This site poses a problem of mixed chemistry. Its exposed strands and loops place acidic and basic side chains beside small hydrophobic patches, so a binder must cover the nonpolar surface while leaving charged groups a partner or access to water. The target is a bacterial version of CDGSH iron-sulfur domain-containing protein 3, and the binder is a helical miniprotein of 90 residues. All structures and binding effects described here are computed, and none has been measured.

Target sequence: MEVNIMDETLPKVAIPRSIKVEVKEGERCYYCTCGLSKSQPFCDDSHQGTGFSPLEYTADSNGIVSFCGCKHTKKPPFCDGAHKTLA

Starting binder sequence: QSRRGAIRDLRRNLRVLRNIRANGEDFDGEDARLVLRVSARIALDALISRRARRRVRREFRRLARQVTDDRDVALRIAFRFVRIAIRILQ

Each mutant is made from, and compared with, the best design so far, called the incumbent. Changes are always in the binder, and target residues are identified as such.

## Mutant 1

What follows from D to Y at position 26 and V to I at position 38? D26, in a loop, rests on target R17, hydrogen-bonds through its backbone to target K20 and pairs with target K84. V38, in helix 2, lies against target E22, G63 and I64.

Prediction: The pair is harmless but brings no gain, so the incumbent stays. Y26 keeps the R17 and K20 contacts, and I38 covers the same patch as valine. Salt bridges to target K84 and R17 disappear, the latter from binder D28, suggesting that neither is essential.

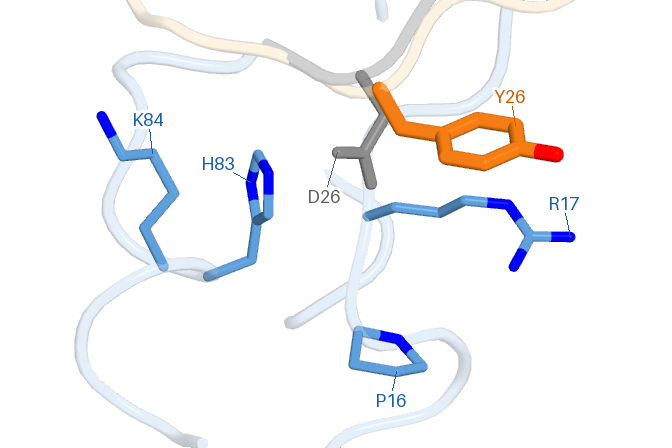
D to Y at position 26 near target R17 and K84, with the old side chain gray, the new one orange and target residues blue. In every panel, a dashed line is a polar contact in that particular model; the text follows the consensus of the predictions, so the two can differ.

## Mutant 2

How does the binder take N to V at position 23 with E to S at position 25? N23, in helix 1, touches target D80. E25, in the following loop, hydrogen-bonds to target S18 and S66 and rests on target C79.

Prediction: The modelled interaction gets stronger, and this mutant becomes the incumbent. V23 still meets D80, S25 only grazes the target, and binder I20 now contacts target S66. Removing a partly buried charge may repay the lost hydrogen bonds, though valine could also contribute.

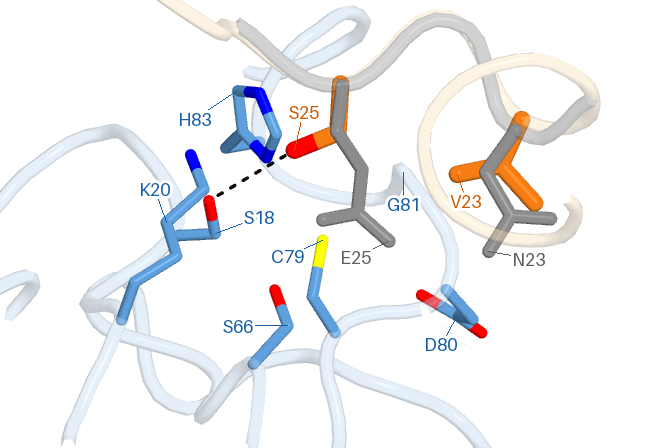
N to V at position 23 and E to S at position 25, with target S18, S66, C79 and D80.

## Mutant 3

What about N to P at position 13 and D to N at position 26? N13, in helix 1, hydrogen-bonds to the backbone of target I64. D26 contacts target R17 and K20.

Prediction: A large loss, with no reliable bound arrangement. Proline cannot make asparagine's hydrogen bond and tends to distort helices, which makes it a plausible cause. Position 26 also loses its charge beside basic target residues.

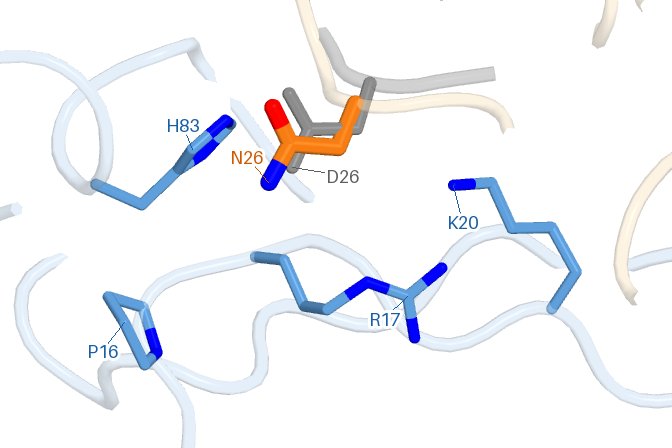
D to N at position 26, near target R17, K20 and H83.

## Mutant 4

What is the effect of R to N at position 12 and D to E at position 70? R12, in helix 1, forms a salt bridge with target D60 and touches target S61. D70, in a loop, has no lasting target contact.

Prediction: Essentially no change, and the incumbent remains. N12 hydrogen-bonds to S61, while E70 stays out of contact. The D60 salt bridge appears dispensable, as exposed ion pairs often are because water competes for both partners.

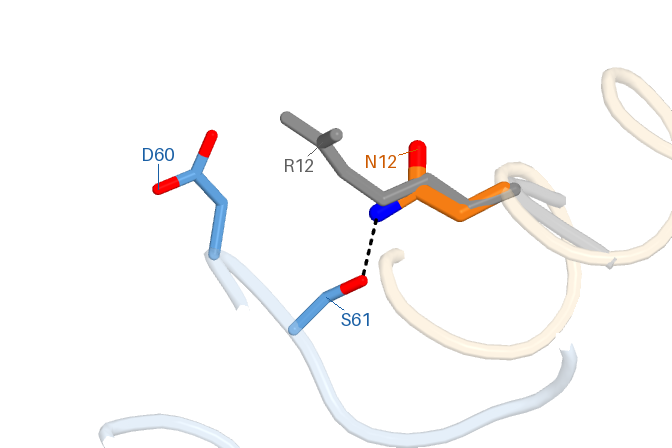
R to N at position 12, beside target D60 and S61.

## Mutant 5

How do N to Y at position 19 and D to A at position 26 fare? N19, in helix 1, just brushes target C79, while D26 lies against target R17 and bonds to target K20.

Prediction: The pair is very harmful, and the model cannot place the binder with confidence. Alanine may cover too little of R17, which both aspartate and tyrosine reach, or the new ring at position 19 may crowd the interface.

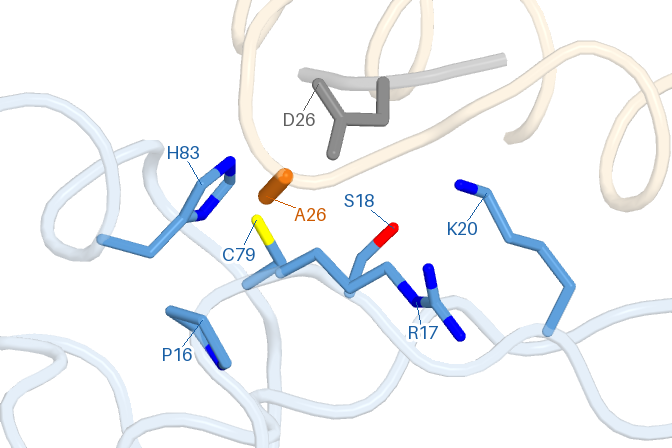
D to A at position 26, overlaid on the incumbent's pose, with target R17, S18, K20 and H83.

## Mutant 6

What happens with N to S at position 19 and I to V at position 20? Both sit in helix 1, N19 skimming target C79 and I20 resting on target S66.

Prediction: The modelled interaction gets weaker. S19 loses touch with the target, and V20 only grazes target K20. New contacts arise elsewhere, including binder F27 on K20, but they apparently do not compensate. Valine may be too short to reach S66.

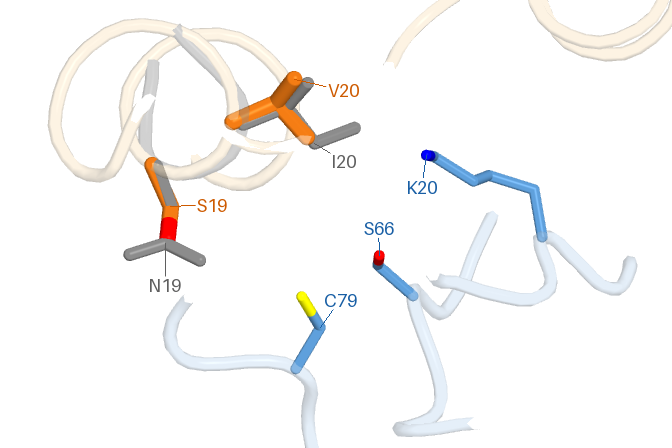
N to S at position 19 and I to V at position 20, with target K20, S66 and C79.

## Mutant 7

What comes of I to Y at position 20 and V to W at position 35? I20 contacts target S66, and V35, in helix 2, scarcely reaches target I64.

Prediction: A large loss. Y20 hydrogen-bonds to target S18 and K20 and still meets S66, while W35 settles on I64. Binder V16, however, loses its hold on I64, so the rings may gain their contacts by displacing a better fit.

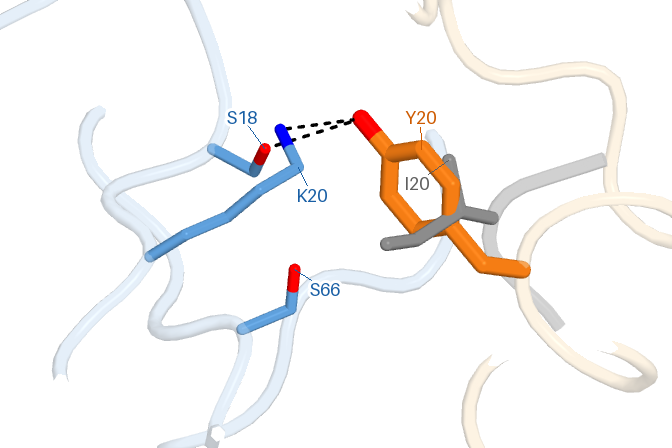
I to Y at position 20, with target S18, K20 and S66.

## Mutant 8

Where do R to K at position 8 and V to W at position 38 lead? R8, in helix 1, makes no consistent target contact. V38 sits against target E22, G63 and I64.

Prediction: The modelled interaction gets much weaker, and no dependable pose emerges. A patch that accepts valine or isoleucine probably lacks room for tryptophan, although the change at position 8 cannot be excluded.

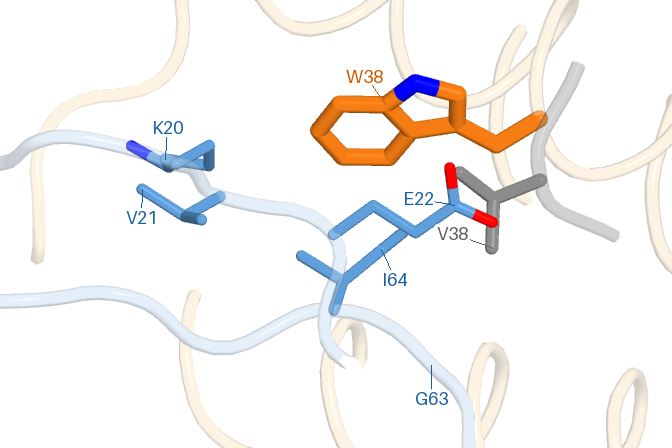
V to W at position 38, with target V21, E22, G63 and I64.

## Mutant 9

How does the binder respond to N to M at position 19 and I to W at position 20? N19 lightly touches target C79, and I20 leans on target S66.

Prediction: These changes are harmful. M19 finds no steady partner, while W20 spreads over target K20, I64 and S66. Binder N13 and V16 lose their contacts with I64, and binder D9 no longer packs against target N62. As with tyrosine, a ring at position 20 may lever helix 1 out of place.

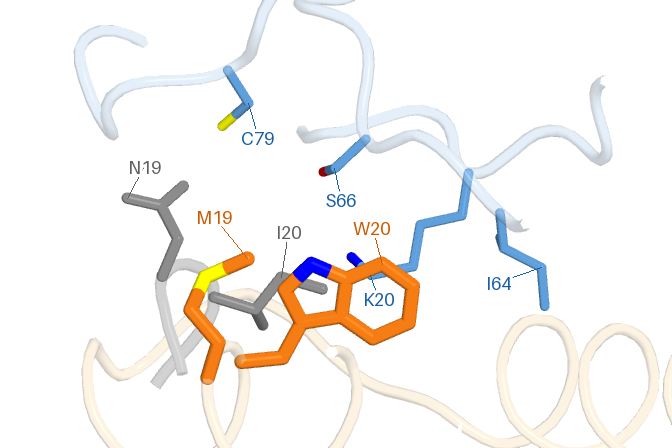
N to M at position 19 and I to W at position 20, with target K20, I64, S66 and C79.

## Mutant 10

What do D to W at position 9 and V to L at position 16 do? In helix 1, D9 hydrogen-bonds to and lies against target N62, close to the like charge of target E25. V16 rests on target I64.

Prediction: A large loss, leaving the binder's placement uncertain. Tryptophan removes the charge repulsion but cannot accept a hydrogen bond as aspartate does. Both new side chains are larger, so crowding is also possible.

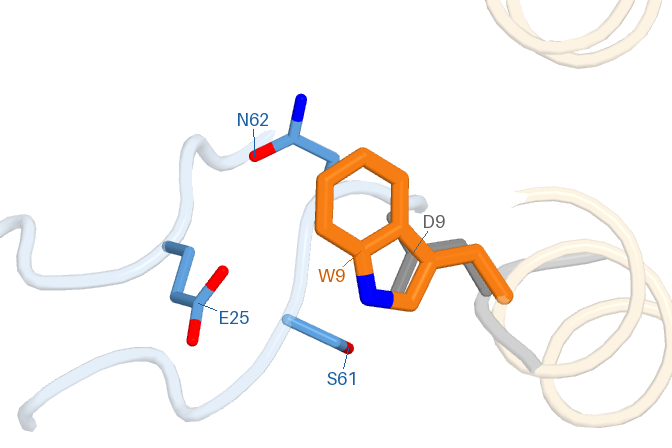
D to W at position 9, near target E25, S61 and N62.

## Mutant 11

What results from R to L at position 8 and N to D at position 13? R8 has no stable target partner, and N13 hydrogen-bonds to the backbone of target I64.

Prediction: The pair is strongly harmful. L8 stays out of contact, while D13 retains a bond to the I64 backbone and rests on target G63 and I64. The contacts do not explain the loss, though burying a carboxylate may be costly.

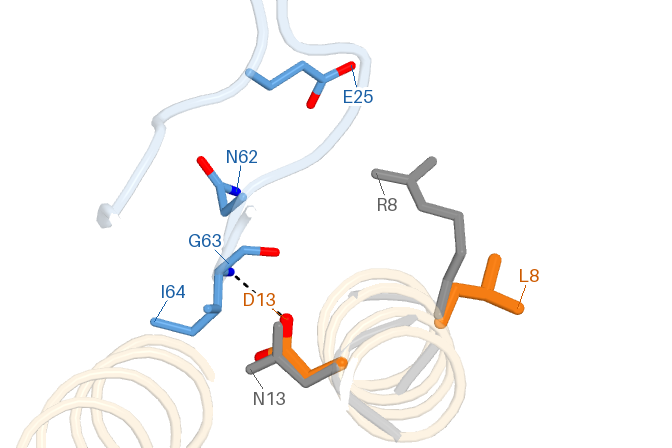
R to L at position 8 and N to D at position 13, with target E25, N62, G63 and I64.

## Mutant 12

What about D to N at position 9 and F to Q at position 27? D9 hydrogen-bonds to target N62, and F27, in the loop, grazes target K20.

Prediction: The modelled interaction gets far weaker, without a trustworthy pose. Asparagine keeps aspartate's shape, so the charge itself may matter. Alternatively, the loop may need the phenyl ring to hold its form.

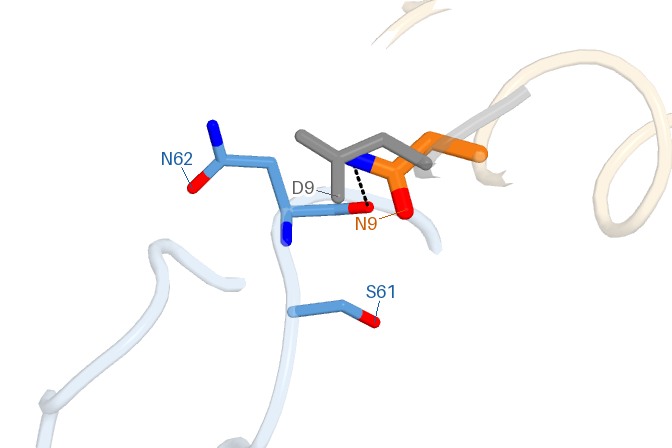
D to N at position 9, beside target S61 and N62.

## Mutant 13

What follows from F to Y at position 60 and R to Y at position 71? These lie in helices 3 and 4, and neither keeps contact with the target.

Prediction: A gain, making this mutant the incumbent. Neither tyrosine engages the target, and binder I20 loses its contact with target S66. The interface offers no explanation, but an effect on the binder's own fold is possible.

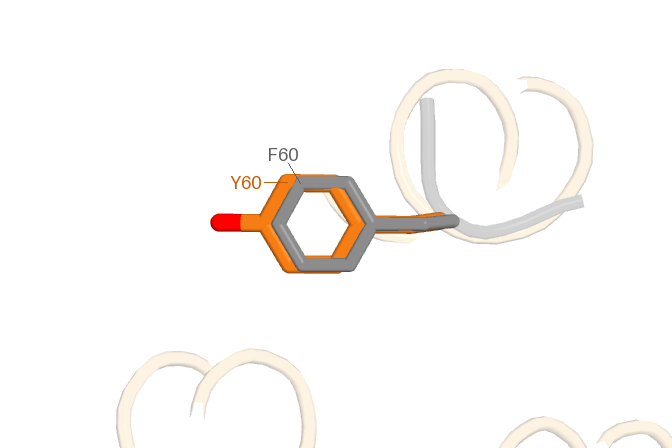
F to Y at position 60, with no target residue near enough to draw.

## Mutant 14

How do N to E at position 19 and V to L at position 23 fare? N19 brushes target C79, and V23 sits on target D80.

Prediction: The changes are harmless, with no advantage, and the incumbent stays. E19 has no steady contact, while L23 takes over the packing on D80. Position 23 seems to accept either aliphatic side chain.

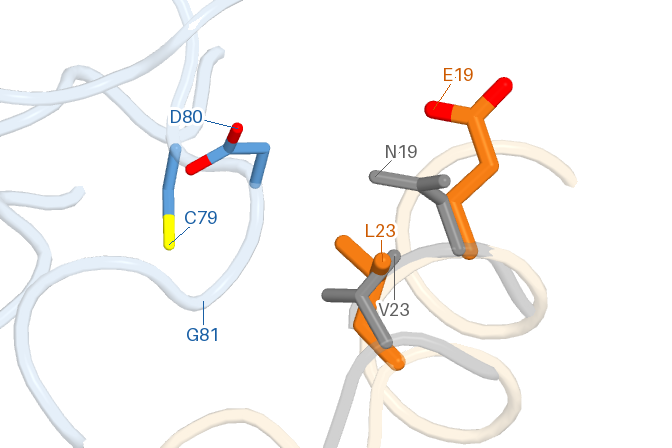
N to E at position 19 and V to L at position 23, with target C79, D80 and G81.

## Mutant 15

What is the effect of Q to I at position 1 and D to K at position 9? Terminal Q1 just reaches target N62. D9 hydrogen-bonds to that residue, near target E25.

Prediction: A large loss. I1 makes no lasting contact, K9 touches N62 without the hydrogen bond, and binder I42 slips off N62. All three replacements of D9 accompany large predicted losses, suggesting that its bond outweighs any repulsion from E25, though each came with a second change.

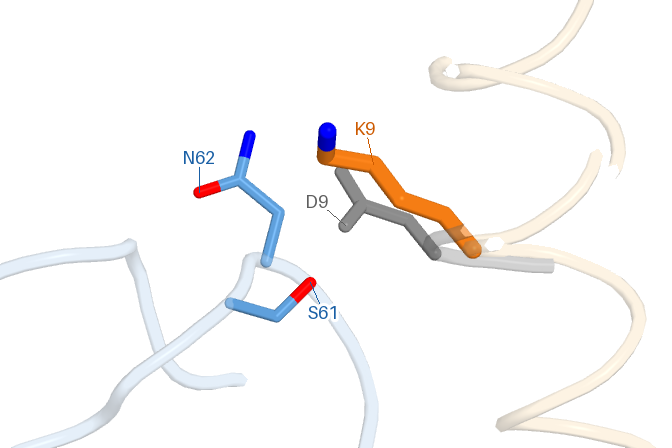
D to K at position 9, beside target S61 and N62.

## Mutant 16

What happens with G to M at position 24 and D to N at position 31? G24, in the loop, skims target K84. D31, in helix 2, lies against target K20 and forms a salt bridge with it.

Prediction: The modelled interaction gets much weaker. M24 still only skims K84, and N31 exchanges the salt bridge for a neutral hydrogen bond. K20 may need a countercharge here, or the loop may need backbone angles that only glycine adopts easily.

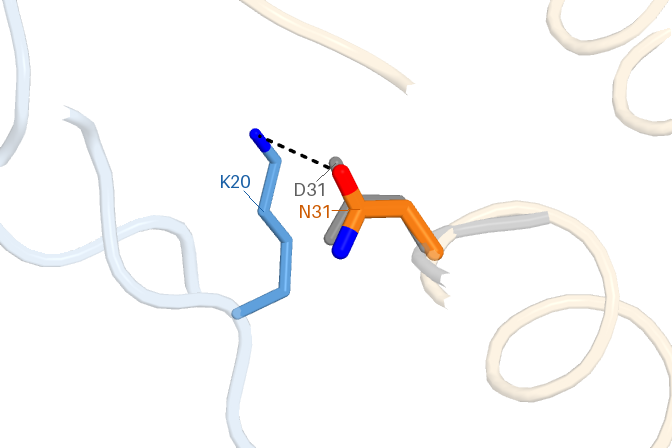
D to N at position 31, next to target K20.

## Mutant 17

What comes of V to K at position 23 and F to W at position 27? V23 rests on target D80, and F27 now lies against target K20.

Prediction: The pair is very harmful. K23 leaves D80 despite their opposite charges and grazes target K84, while W27 stays on K20. Lost packing, repulsion between the lysines or an oversized ring could each contribute.

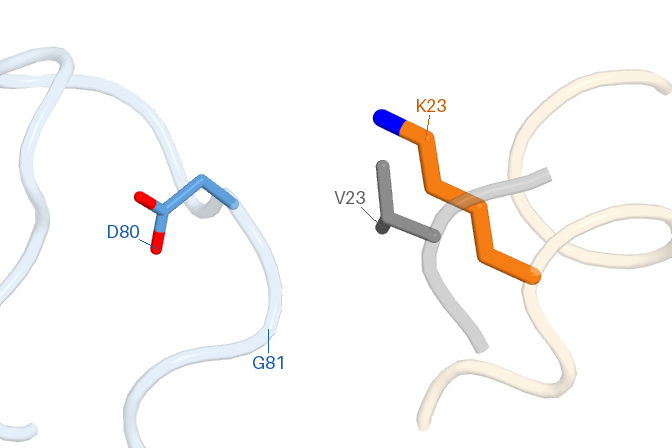
V to K at position 23, near target D80 and G81.

## Mutant 18

How does the binder take R to L at position 12 and R to H at position 41? R12 pairs with target D60 and touches target S61. R41, in helix 2, pairs with target E22.

Prediction: The changes are helpful, and this mutant becomes the incumbent. L12 only brushes S61, and H41 has no steady target contact. Both salt bridges go, but binder R37 now pairs with E22. That handover, or leucine's good fit to a helix, may underlie the gain.

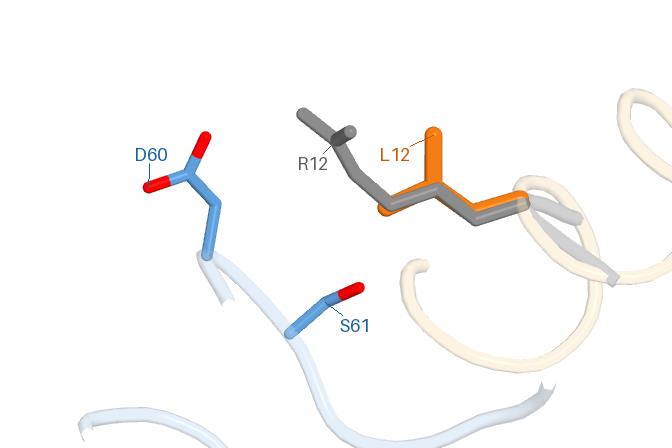
R to L at position 12, beside target D60 and S61.

## The best design

Mutant 18 is the best overall, with a confidently modelled interface and a large predicted gain over the start. It carries L12, V23, S25, H41, Y60 and Y71.

Final binder sequence: QSRRGAIRDLRLNLRVLRNIRAVGSDFDGEDARLVLRVSAHIALDALISRRARRRVRREYRRLARQVTDDYDVALRIAFRFVRIAIRILQ

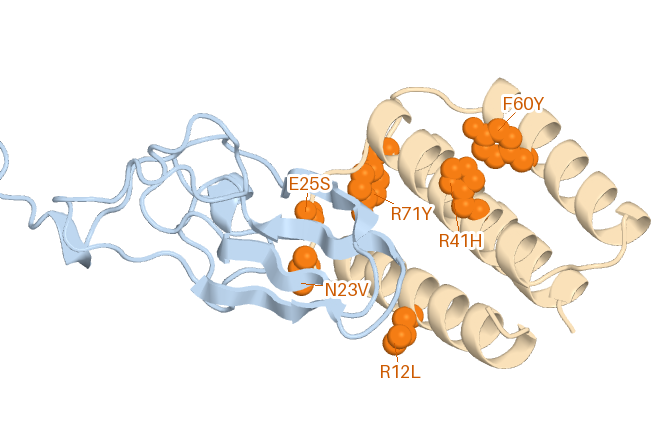
The final complex, with the target pale blue, the binder pale orange and the side chains that differ from the start as orange spheres.

## What this target wants

The predictions favor compact hydrophobic side chains around target I64, supplied by binder V16, L34 and V38, with N13 bonding to its backbone. Beside this patch, they favor binder D9 and I42 against target N62, and valine or leucine at position 23 against target D80.

Target K20 is the main charged anchor in the final model. Binder D26 and D31 pair with it, and F27 and L34 lie against it. D26 also hydrogen-bonds to target S18 and H83, although tyrosine was tolerated there in the starting background. Binder R37 serves target E22, while the salt bridge to target D60 appears optional. A small, neutral residue suits the best design at position 25.

The predictions disfavor large rings at positions 20 and 38, shortening I20, proline or aspartate at 13, lysine at 23, and replacing D9, F27 or D31. Because every mutant paired two changes, these assignments remain inferences. Across the series, preserving the close fit around target I64 and K20 appears to matter more than adding contacts.